# Fitting a nanobody to the helical face of a HEAT repeat protein

How can a binder cover a greasy surface while satisfying the charges beside it? That is the problem posed by this site on a HEAT repeat domain-containing protein from Ignavibacteria. Its helices display leucine, methionine and aromatic side chains, which benefit from burial, alongside acids and arginines, which are costly to take out of water.

The target sequence: MTKLILVLISLITFSTFAGNNKGDKVNDYAVASLIMGINSNNFGLRTSAAYMLGELKCEKGVIPLMRMLKSENREDARIVAALALFKIGNAKGIFAIKQAIKFDQSERVRRLCTNFYHAYSEKSTVIELLAHR

The starting nanobody (VHH): QVQLQESGGGLVQAGGSLRLSCAASGTILKNAIVGWYRQAPGKEREFVATILPDNSPVYADSVKGRFTISRDNAKNTVYLQMNSLKPEDTAVYYCAVPRLGFGRDFVIYKYWGQGTQVTVSS

This is the structural model for those sequences.
Amino acid sequence: MTKLILVLISLITFSTFAGNNKGDKVNDYAVASLIMGINSNNFGLRTSAAYMLGELKCEKGVIPLMRMLKSENREDARIVAALALFKIGNAKGIFAIKQAIKFDQSERVRRLCTNFYHAYSEKSTVIELLAHR
Amino acid sequence: QVQLQESGGGLVQAGGSLRLSCAASGTILKNAIVGWYRQAPGKEREFVATILPDNSPVYADSVKGRFTISRDNAKNTVYLQMNSLKPEDTAVYYCAVPRLGFGRDFVIYKYWGQGTQVTVSS
């Protein structure tokens, strides 16, 4: 029997578990590798790299992530880019999320970007479900 | 059921080495993001290293050059080789595997192991 594992993350804003509001410190080669990953022909690598840029709060990823949010054909990839931009919290990225609320062709992307923007504006919790083991 | 099991921790003198393992069941680690995190007593959990689907590594500055992450697909296991250990490396080490769930409400399933203790004495 397979159980769905559900773990709720804290009410506390998008600061802090992998570090502080400044993000985790990684070297320039690692950041460059993540940015190159966004440009890969491999969907899994693009979305994984985007996810990690958000997790590590890498400011240098903001412009590539904004491009990804605007240009990716798959809505799943655009959503990961928006999540990463939300986690980084840079003003340019937040503006791109606002633009996606109005202009993305996918209702699902517009709705999720609305949730990210409201969570950012209200400094409220984004619910992230951690799998329970 | 997805389960992650860390092993390989222990007590070691400064300058020594340990190899941590993260073995998975119920999911395939090939082409996955797999990360190592650590938490010292009274401190927040911090990033250590991750391996990307193409096996590209990412390291925290504090461990670069001393730690190496790798993947063995045949054993469905990810390793963290820790060399030149320092007392500051003392922590519980966790592996984590995020899975992105793209339902109506965006969801990340992030699987964590139970952790393995690493203690580095001076």
């Amino acid at each position: 029997m397979t159980k769905l594992i559900l773990v709720l993350i804290s009410l506390i804003t998008f600061s802090t578990f992998a570090g502080n509001n400044k993000g985790d410190k990684v070297n320039d080669y690692a950041v460059a590798s993540l940015i190159m990953g966004i440009n890969s022909n491999n969907f899994g690598l693009r979305t994984s790299a985007a996810y990690m840029l958000g997790e590590l709060k890498c400011e240098k990823g903001v412009i590539p992530l904004m491009r990804m949010l605007k240009s990716e054909n798959r809505e799943d990839a655009r959503i990961v880019a928006a999540l990463a931009l939300f986690k980084i919290g840079n003003a340019k990225g937040i503006f791109a999320i606002k633009q996606a609320i109005k202009f993305d062709q996918s209702e699902r992307v517009r709705r999720l970007c609305t949730n990210f923007y409201h969570a950012y504006s209200e400094k409220s919790t984004v619910i992230e479900l951690l799998a329970h083991r | 059921q997805v389960q992650l099991q860390e092993s390989g921790g222990g007590l070691v003198q400064a300058g020594g080495s340990l190899r941590l393992s993260c073995a998975a069941s119920g999911t395939i680690l090939k082409n996955a993001i797999v990360g190592w995190y650590r938490q010292a007593p009274g401190k927040e959990r911090e990033f250590v290293a991750t391996i990307l689907p193409d096996n590209s590594p990412v390291y925290a500055d504090s461990v670069k050059g001393r730690f190496t992450i790798s993947r063995d697909n045949a054993k469905n296991t990810v390793y963290l080789q820790m060399n030149s250990l320092k007392p500051e490396d003392t922590a519980v080490y966790y592996c984590a595997v995020p899975r992105l769930g793209f339902g109506r409400d965006f969801v990340i399933y992030k699987y964590w192991g139970q952790g393995t203790q690493v203690t580095v004495s001076s």

Every structure and binding outcome here comes from computation rather than experiment. Numbering runs sequentially along each chain, not by an antibody scheme.

At the outset, the binder's CDR2 lies against target Leu34 and Leu45, its framework meets the target loop around Val26, and CDR3 spans the helices bearing target Tyr51, Leu83 and Arg111. Each mutant is made from, and compared with, the best design so far, called the incumbent.

## 1. Phe102Met

With Phe102Met, the predicted association of binder and target deteriorates. The CDR3 phenylalanine rests against target Asp76 and Val80, whereas methionine finds no lasting partner. The binder also shifts, separating its Leu100 from target Tyr51 and its Phe106 from target Leu83. A flexible chain probably fills this space less well than a flat ring. The starting design remains the incumbent.

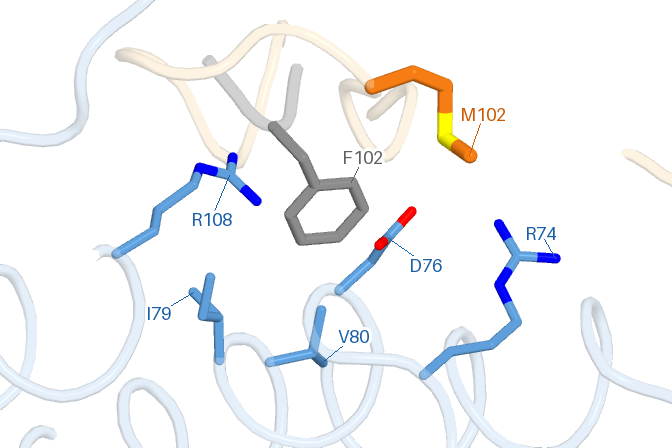
Phe102Met, with the old side chain gray, the new one orange, and target residues including Asp76 and Val80 blue. Dashes in these pictures mark polar contacts in a single prediction; the description keeps to bonds found in a majority of the models.

## 2. Leu52Ser

With Leu52Ser, the binder is expected to bind far less tightly. Leu52, in CDR2, forms a hydrophobic cluster with target Leu34 and Leu45. The mutant cannot be placed reliably on the target, but a small hydroxyl-bearing side chain would presumably leave those leucines poorly covered. Leucine stays.

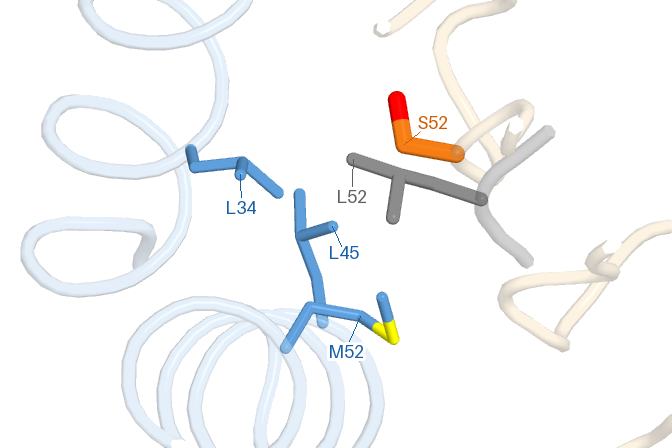
Leu52Ser beside target Leu34, Leu45 and Met52.

## 3. Lys110Val

When Lys110Val is introduced into the incumbent, modelled binding declines sharply. This CDR3 lysine makes a salt bridge with target Glu55, while the short, neutral valine only grazes target Tyr51. The binder moves, and its framework Phe47 leaves target Val26. Losing the charge pair is the likely cost, and the change is discarded.

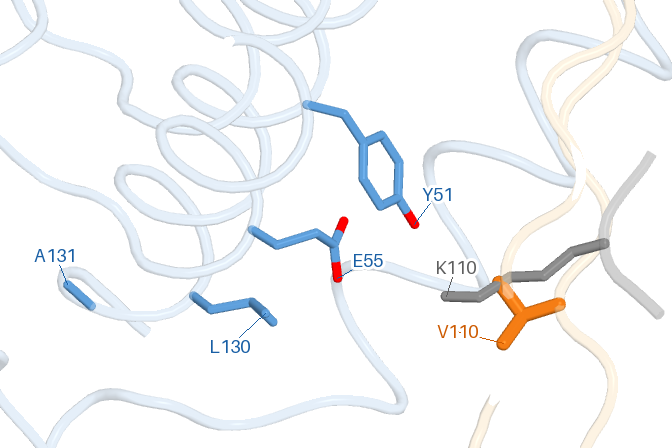
Lys110Val near target Tyr51 and Glu55.

## 4. Phe106Pro, Ile108Val and Tyr109Leu

With Phe106Pro, Ile108Val and Tyr109Leu together in CDR3, the computed association deteriorates greatly. In the incumbent, Phe106 nestles among target Ile79, Leu83 and Leu112, Ile108 meets target Tyr51, Leu83 and Glu128, and Tyr109 brushes target Leu129 and Ala131.

No dependable complex emerges for the mutant. All three side chains shrink, and proline restricts the backbone, so both packing and loop shape may suffer. The effects cannot be separated, and none of the changes is kept.

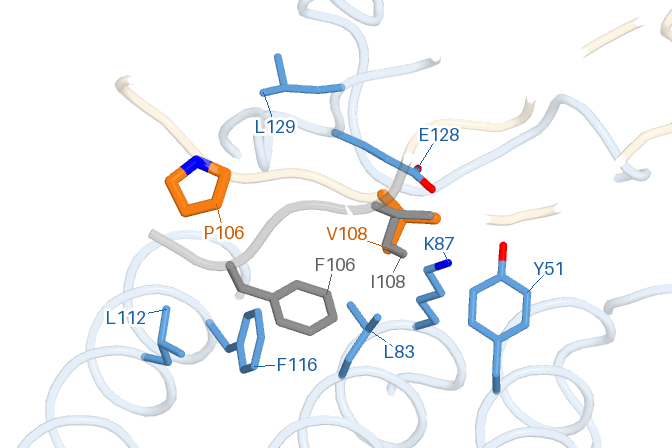
Phe106Pro and Ile108Val overlaid on the incumbent's pose, near target Tyr51, Leu83, Leu112 and Glu128.

## 5. Leu100Phe

With Leu100Phe, the binder is expected to bind more tightly. Leucine at this CDR3 position leans on target Tyr51. Phenylalanine preserves that contact and also reaches target Thr47, although binder Lys64 parts from target Asn27. The broader ring plausibly covers more of the helix and makes a good neighbor for tyrosine. This mutant becomes the incumbent.

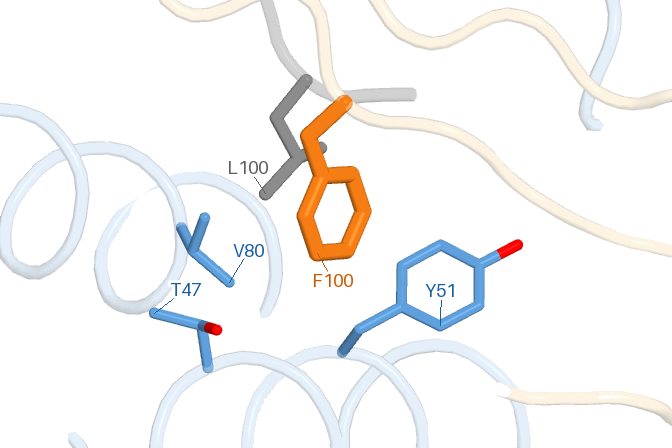
Leu100Phe with target Thr47, Tyr51 and Val80.

## 6. Phe102Trp

When Phe102Trp is added, predicted binding improves. Tryptophan retains the phenylalanine's contacts with target Asp76 and Val80 and extends to target Phe43 and Thr47, while its backbone hydrogen-bonds to target Arg108.

Recall methionine at the same position. Taken together, the results suggest that this surface rewards a wide, rigid aromatic group able to bridge neighboring helices. Trp102 is carried forward with Phe100.

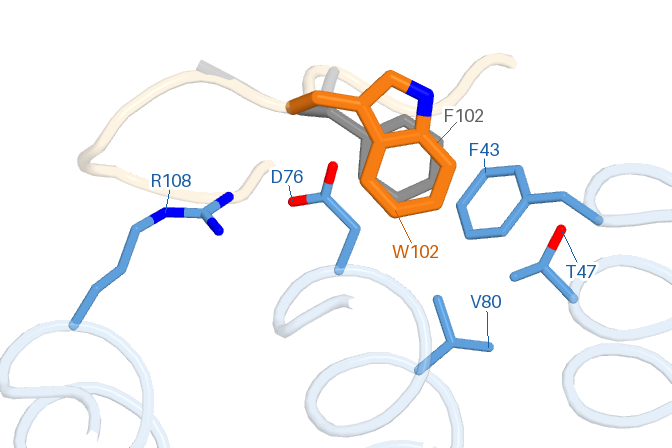
Phe102Trp among target Phe43, Thr47, Asp76, Val80 and Arg108.

## 7. Asp105Val

With Asp105Val, the modelled association becomes much weaker. The CDR3 aspartate forms a salt bridge with target Arg111, but valine merely skims target Arg108. Backbone hydrogen bonds from binder Trp102 to target Arg108 and from binder Arg104 to target Arg111 also disappear, as does the contact of binder Ile108 with target Leu83. The carboxylate may therefore hold the surrounding loop in place as well as pairing a charge. Asp105 is retained.

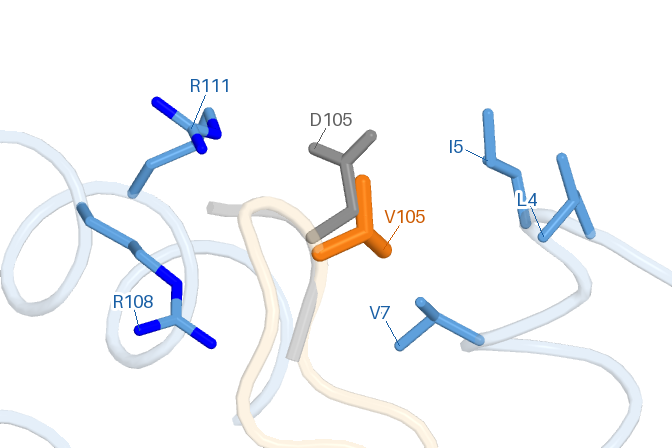
Asp105Val near target Arg108 and Arg111.

## 8. Arg104Asn

With Arg104Asn, the binder is expected to bind less tightly. The CDR3 arginine hydrogen-bonds through its backbone to target Arg111. Asparagine keeps that bond and adds a backbone bond to target Arg108, so the contacts do not explain the decline. The incumbent stands.

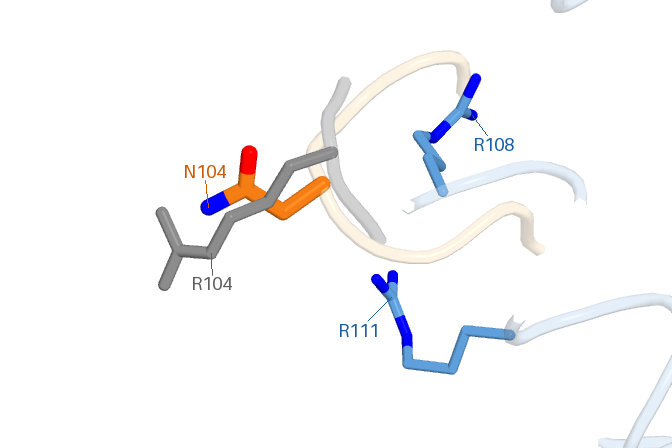
Arg104Asn beside target Arg108 and Arg111.

## 9. Ile108Tyr

When Ile108Tyr enters the incumbent, computed binding falls steeply. The CDR3 isoleucine touches both Tyr51 and Leu83 of the target. Tyrosine lies against Tyr51 and hydrogen-bonds to it, but gives up Leu83.

Elsewhere, binder Tyr37 and Lys110 gain hydrogen bonds to target Glu55 and Tyr51, respectively, and binder Phe47 meets target Met52. However, binder Trp102 loses target Thr47, and binder Phe106 loses target Val80 and Leu83. The bulky ring seems to disturb CDR3 packing more than the new bonds can repay. Isoleucine stays.

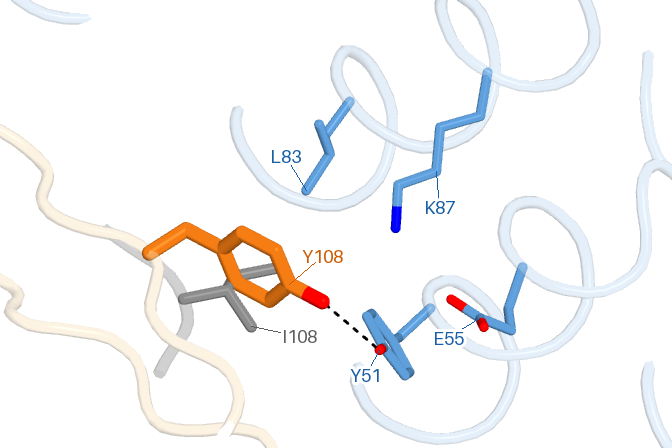
Ile108Tyr with target Tyr51, Glu55, Leu83 and Lys87.

## 10. Leu52His

With Leu52His, the predicted association deteriorates severely. Leucine sits against target Leu34 and Leu45, while the histidine mutant has no trustworthy placement. Histidine offers much more bulk than serine, yet both are polar, which suggests that this patch needs a nonpolar partner of suitable shape. The change is dropped.

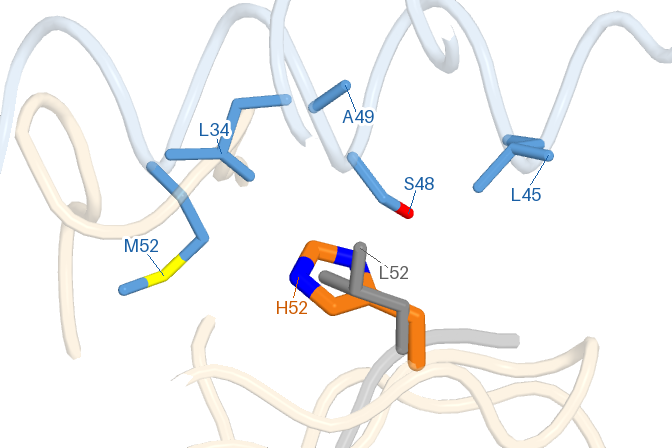
Leu52His overlaid on the incumbent's pose, near target Leu34, Leu45, Ser48 and Met52.

## 11. Thr50Leu, Pro53Glu and Trp102Ser

With Thr50Leu, Pro53Glu and Trp102Ser, the binder is expected to bind much less tightly. In the incumbent's CDR2, Thr50 touches target Met52 and Pro53 rests on target Leu45 and Ser48. In CDR3, Trp102 covers target Phe43, Thr47, Asp76 and Val80.

How the mutant would sit is uncertain. Removing the indole, placing a charge beside a target leucine and crowding the target methionine could each contribute, but none is tested alone. All three changes are set aside.

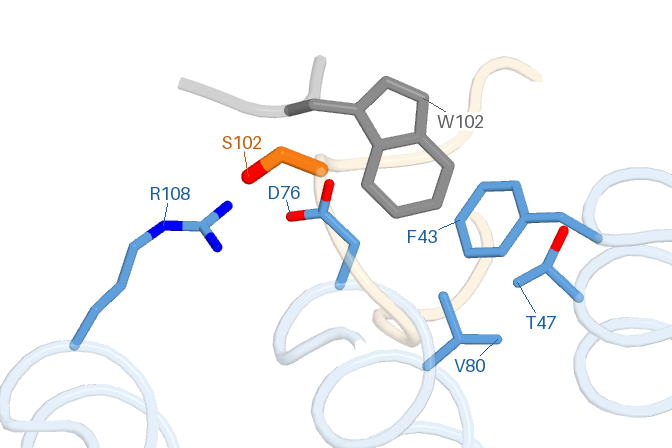
Trp102Ser overlaid on the incumbent's pose, with target Phe43, Thr47, Asp76, Val80 and Arg108.

## 12. Ile33Leu, Asp54Asn and Tyr59Gly

When Ile33Leu, Asp54Asn and Tyr59Gly are introduced, modelled binding improves. Each position keeps its partners. In CDR1, Leu33 still meets target Ser48, Tyr51 and Met52. In CDR2, Asn54 still lies on target Leu45, and Gly59, like the tyrosine, only brushes target Val26 and Ala30.

The binder resettles, bringing its Phe47 onto target Met52 and its Val58 onto target Ala30, while its Trp102 loses the backbone bond to target Arg108. A neutral amide may suit a leucine neighbor better than a carboxylate does, and altered branching or reduced bulk may ease the fit. No single change can be credited, and all three pass into the new incumbent.

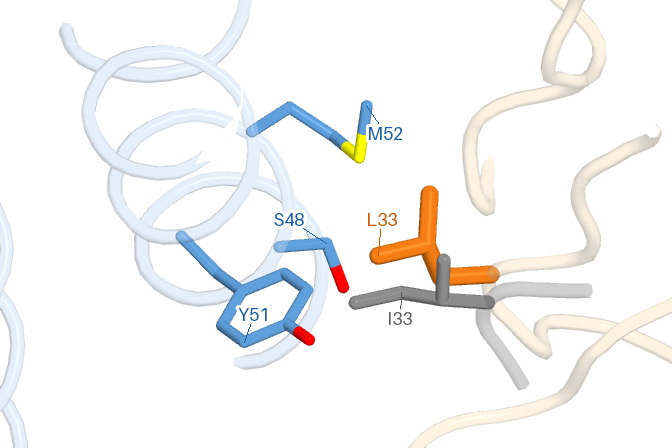
Ile33Leu against target Ser48, Tyr51 and Met52.

## 13. Leu52Trp, Pro53Ser and Val58Gly

With Leu52Trp, Pro53Ser and Val58Gly, the computed association is far poorer. These CDR2 positions cover a continuous patch: Leu52 on target Leu34 and Leu45, Pro53 on target Leu45 and Ser48, and Val58 on target Ala30 and Leu34. The mutant yields no convincing bound arrangement. Tryptophan may be too large, while serine and glycine remove nonpolar surface and may loosen the loop. The incumbent is unchanged.

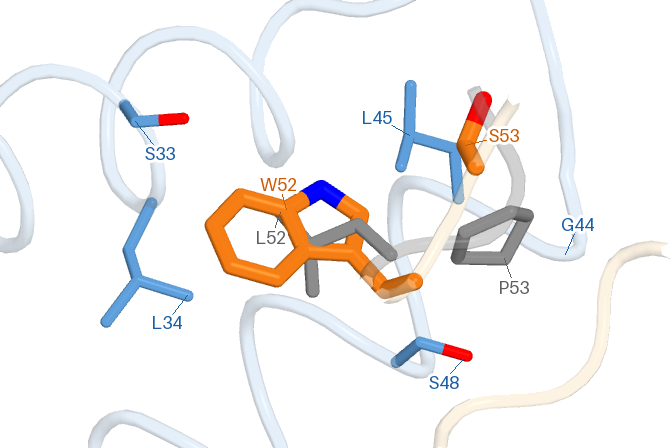
Leu52Trp and Pro53Ser overlaid on the incumbent's pose, near target Leu34, Leu45 and Ser48.

## 14. Arg104Glu

With Arg104Glu, the binder is expected to bind about as tightly as before. The incumbent's arginine makes backbone hydrogen bonds to target Arg108 and Arg111, but puts positive charge near the latter. With glutamate, the binder shifts and only the Arg108 bond remains. Relief of repulsion may offset the lost bond. Since reversal is tolerated, loss of positive charge is unlikely to explain the earlier asparagine result. Arg104 stays.

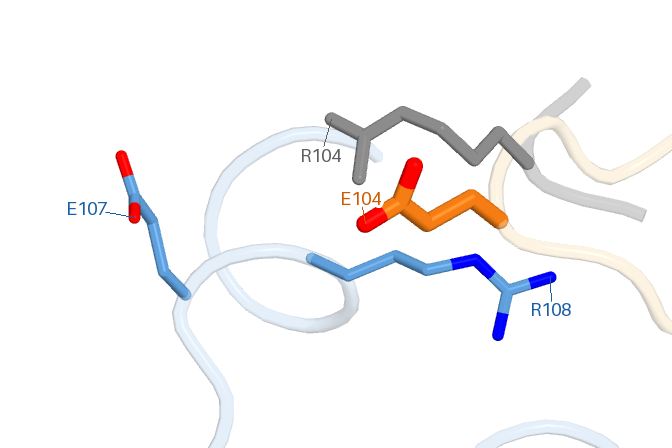
Arg104Glu beside target Glu107 and Arg108.

## 15. Val107Pro

When Val107Pro is introduced, predicted binding holds roughly steady. The CDR3 valine has only a glancing contact with target Leu6, whereas proline settles against target Leu83 and Phe116. As the binder moves, its Tyr37 hydrogen-bonds to target Glu55 and its Phe100 gains target Thr47 and Ser48, but its Trp102 leaves target Phe43, Thr47 and Asp76. Gains and losses apparently cancel, and the change is not adopted.

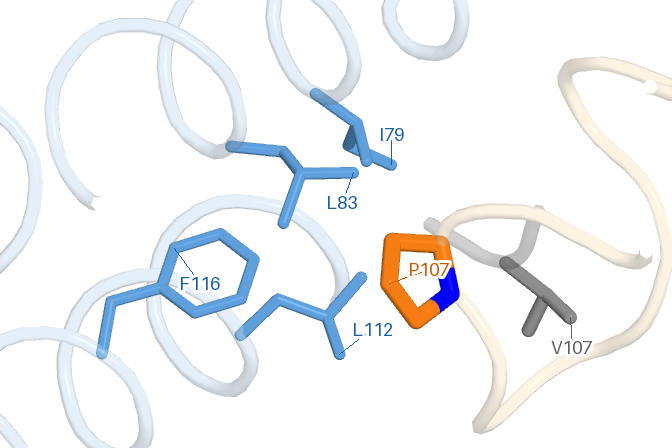
Val107Pro with the old binder overlaid on the new pose, near target Ile79, Leu83, Leu112 and Phe116.

## The resulting design

The best design overall is mutant 12, which carries Ile33Leu, Asp54Asn, Tyr59Gly, Leu100Phe and Phe102Trp. It is predicted to bind far better than the starting nanobody, and its interface is modelled with confidence.

Its sequence: QVQLQESGGGLVQAGGSLRLSCAASGTILKNALVGWYRQAPGKEREFVATILPNNSPVGADSVKGRFTISRDNAKNTVYLQMNSLKPEDTAVYYCAVPRFGWGRDFVIYKYWGQGTQVTVSS

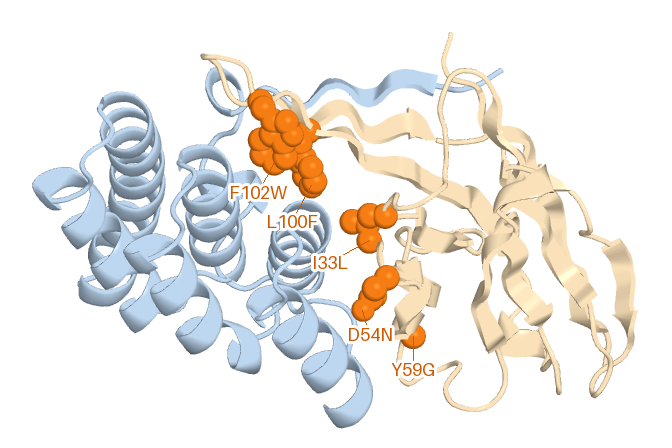
The final complex, with the target pale blue, the binder pale orange and side chains that differ from the start as orange spheres.

## What this target wants from a binder

The predictions favor broad aromatic side chains at binder positions 100 and 102: phenylalanine against target Tyr51, and tryptophan across target Phe43, Thr47, Asp76 and Val80. Binder Phe106 and Ile108 continue this nonpolar surface, but extra size does not help everywhere, and tyrosine at 108 is strongly disfavored.

Over target Leu34 and Leu45, they favor binder Leu52, flanked by Pro53 and Val58, and disfavor serine or histidine in its place. Binder Leu33, Asn54 and Gly59 are supported only as a set.

Among the charges, the predictions favor binder Lys110 opposite target Glu55. They also favor keeping binder Asp105, although its salt bridge to target Arg111 in earlier designs is not evident in the final model. Valine at either position is very costly. Binder position 104 bonds through its backbone and accepts arginine or glutamate better than asparagine. Above all, the predictions argue against stripping nonpolar cover from the helices, removing paired charges, or gaining hydrogen bonds at the expense of packing.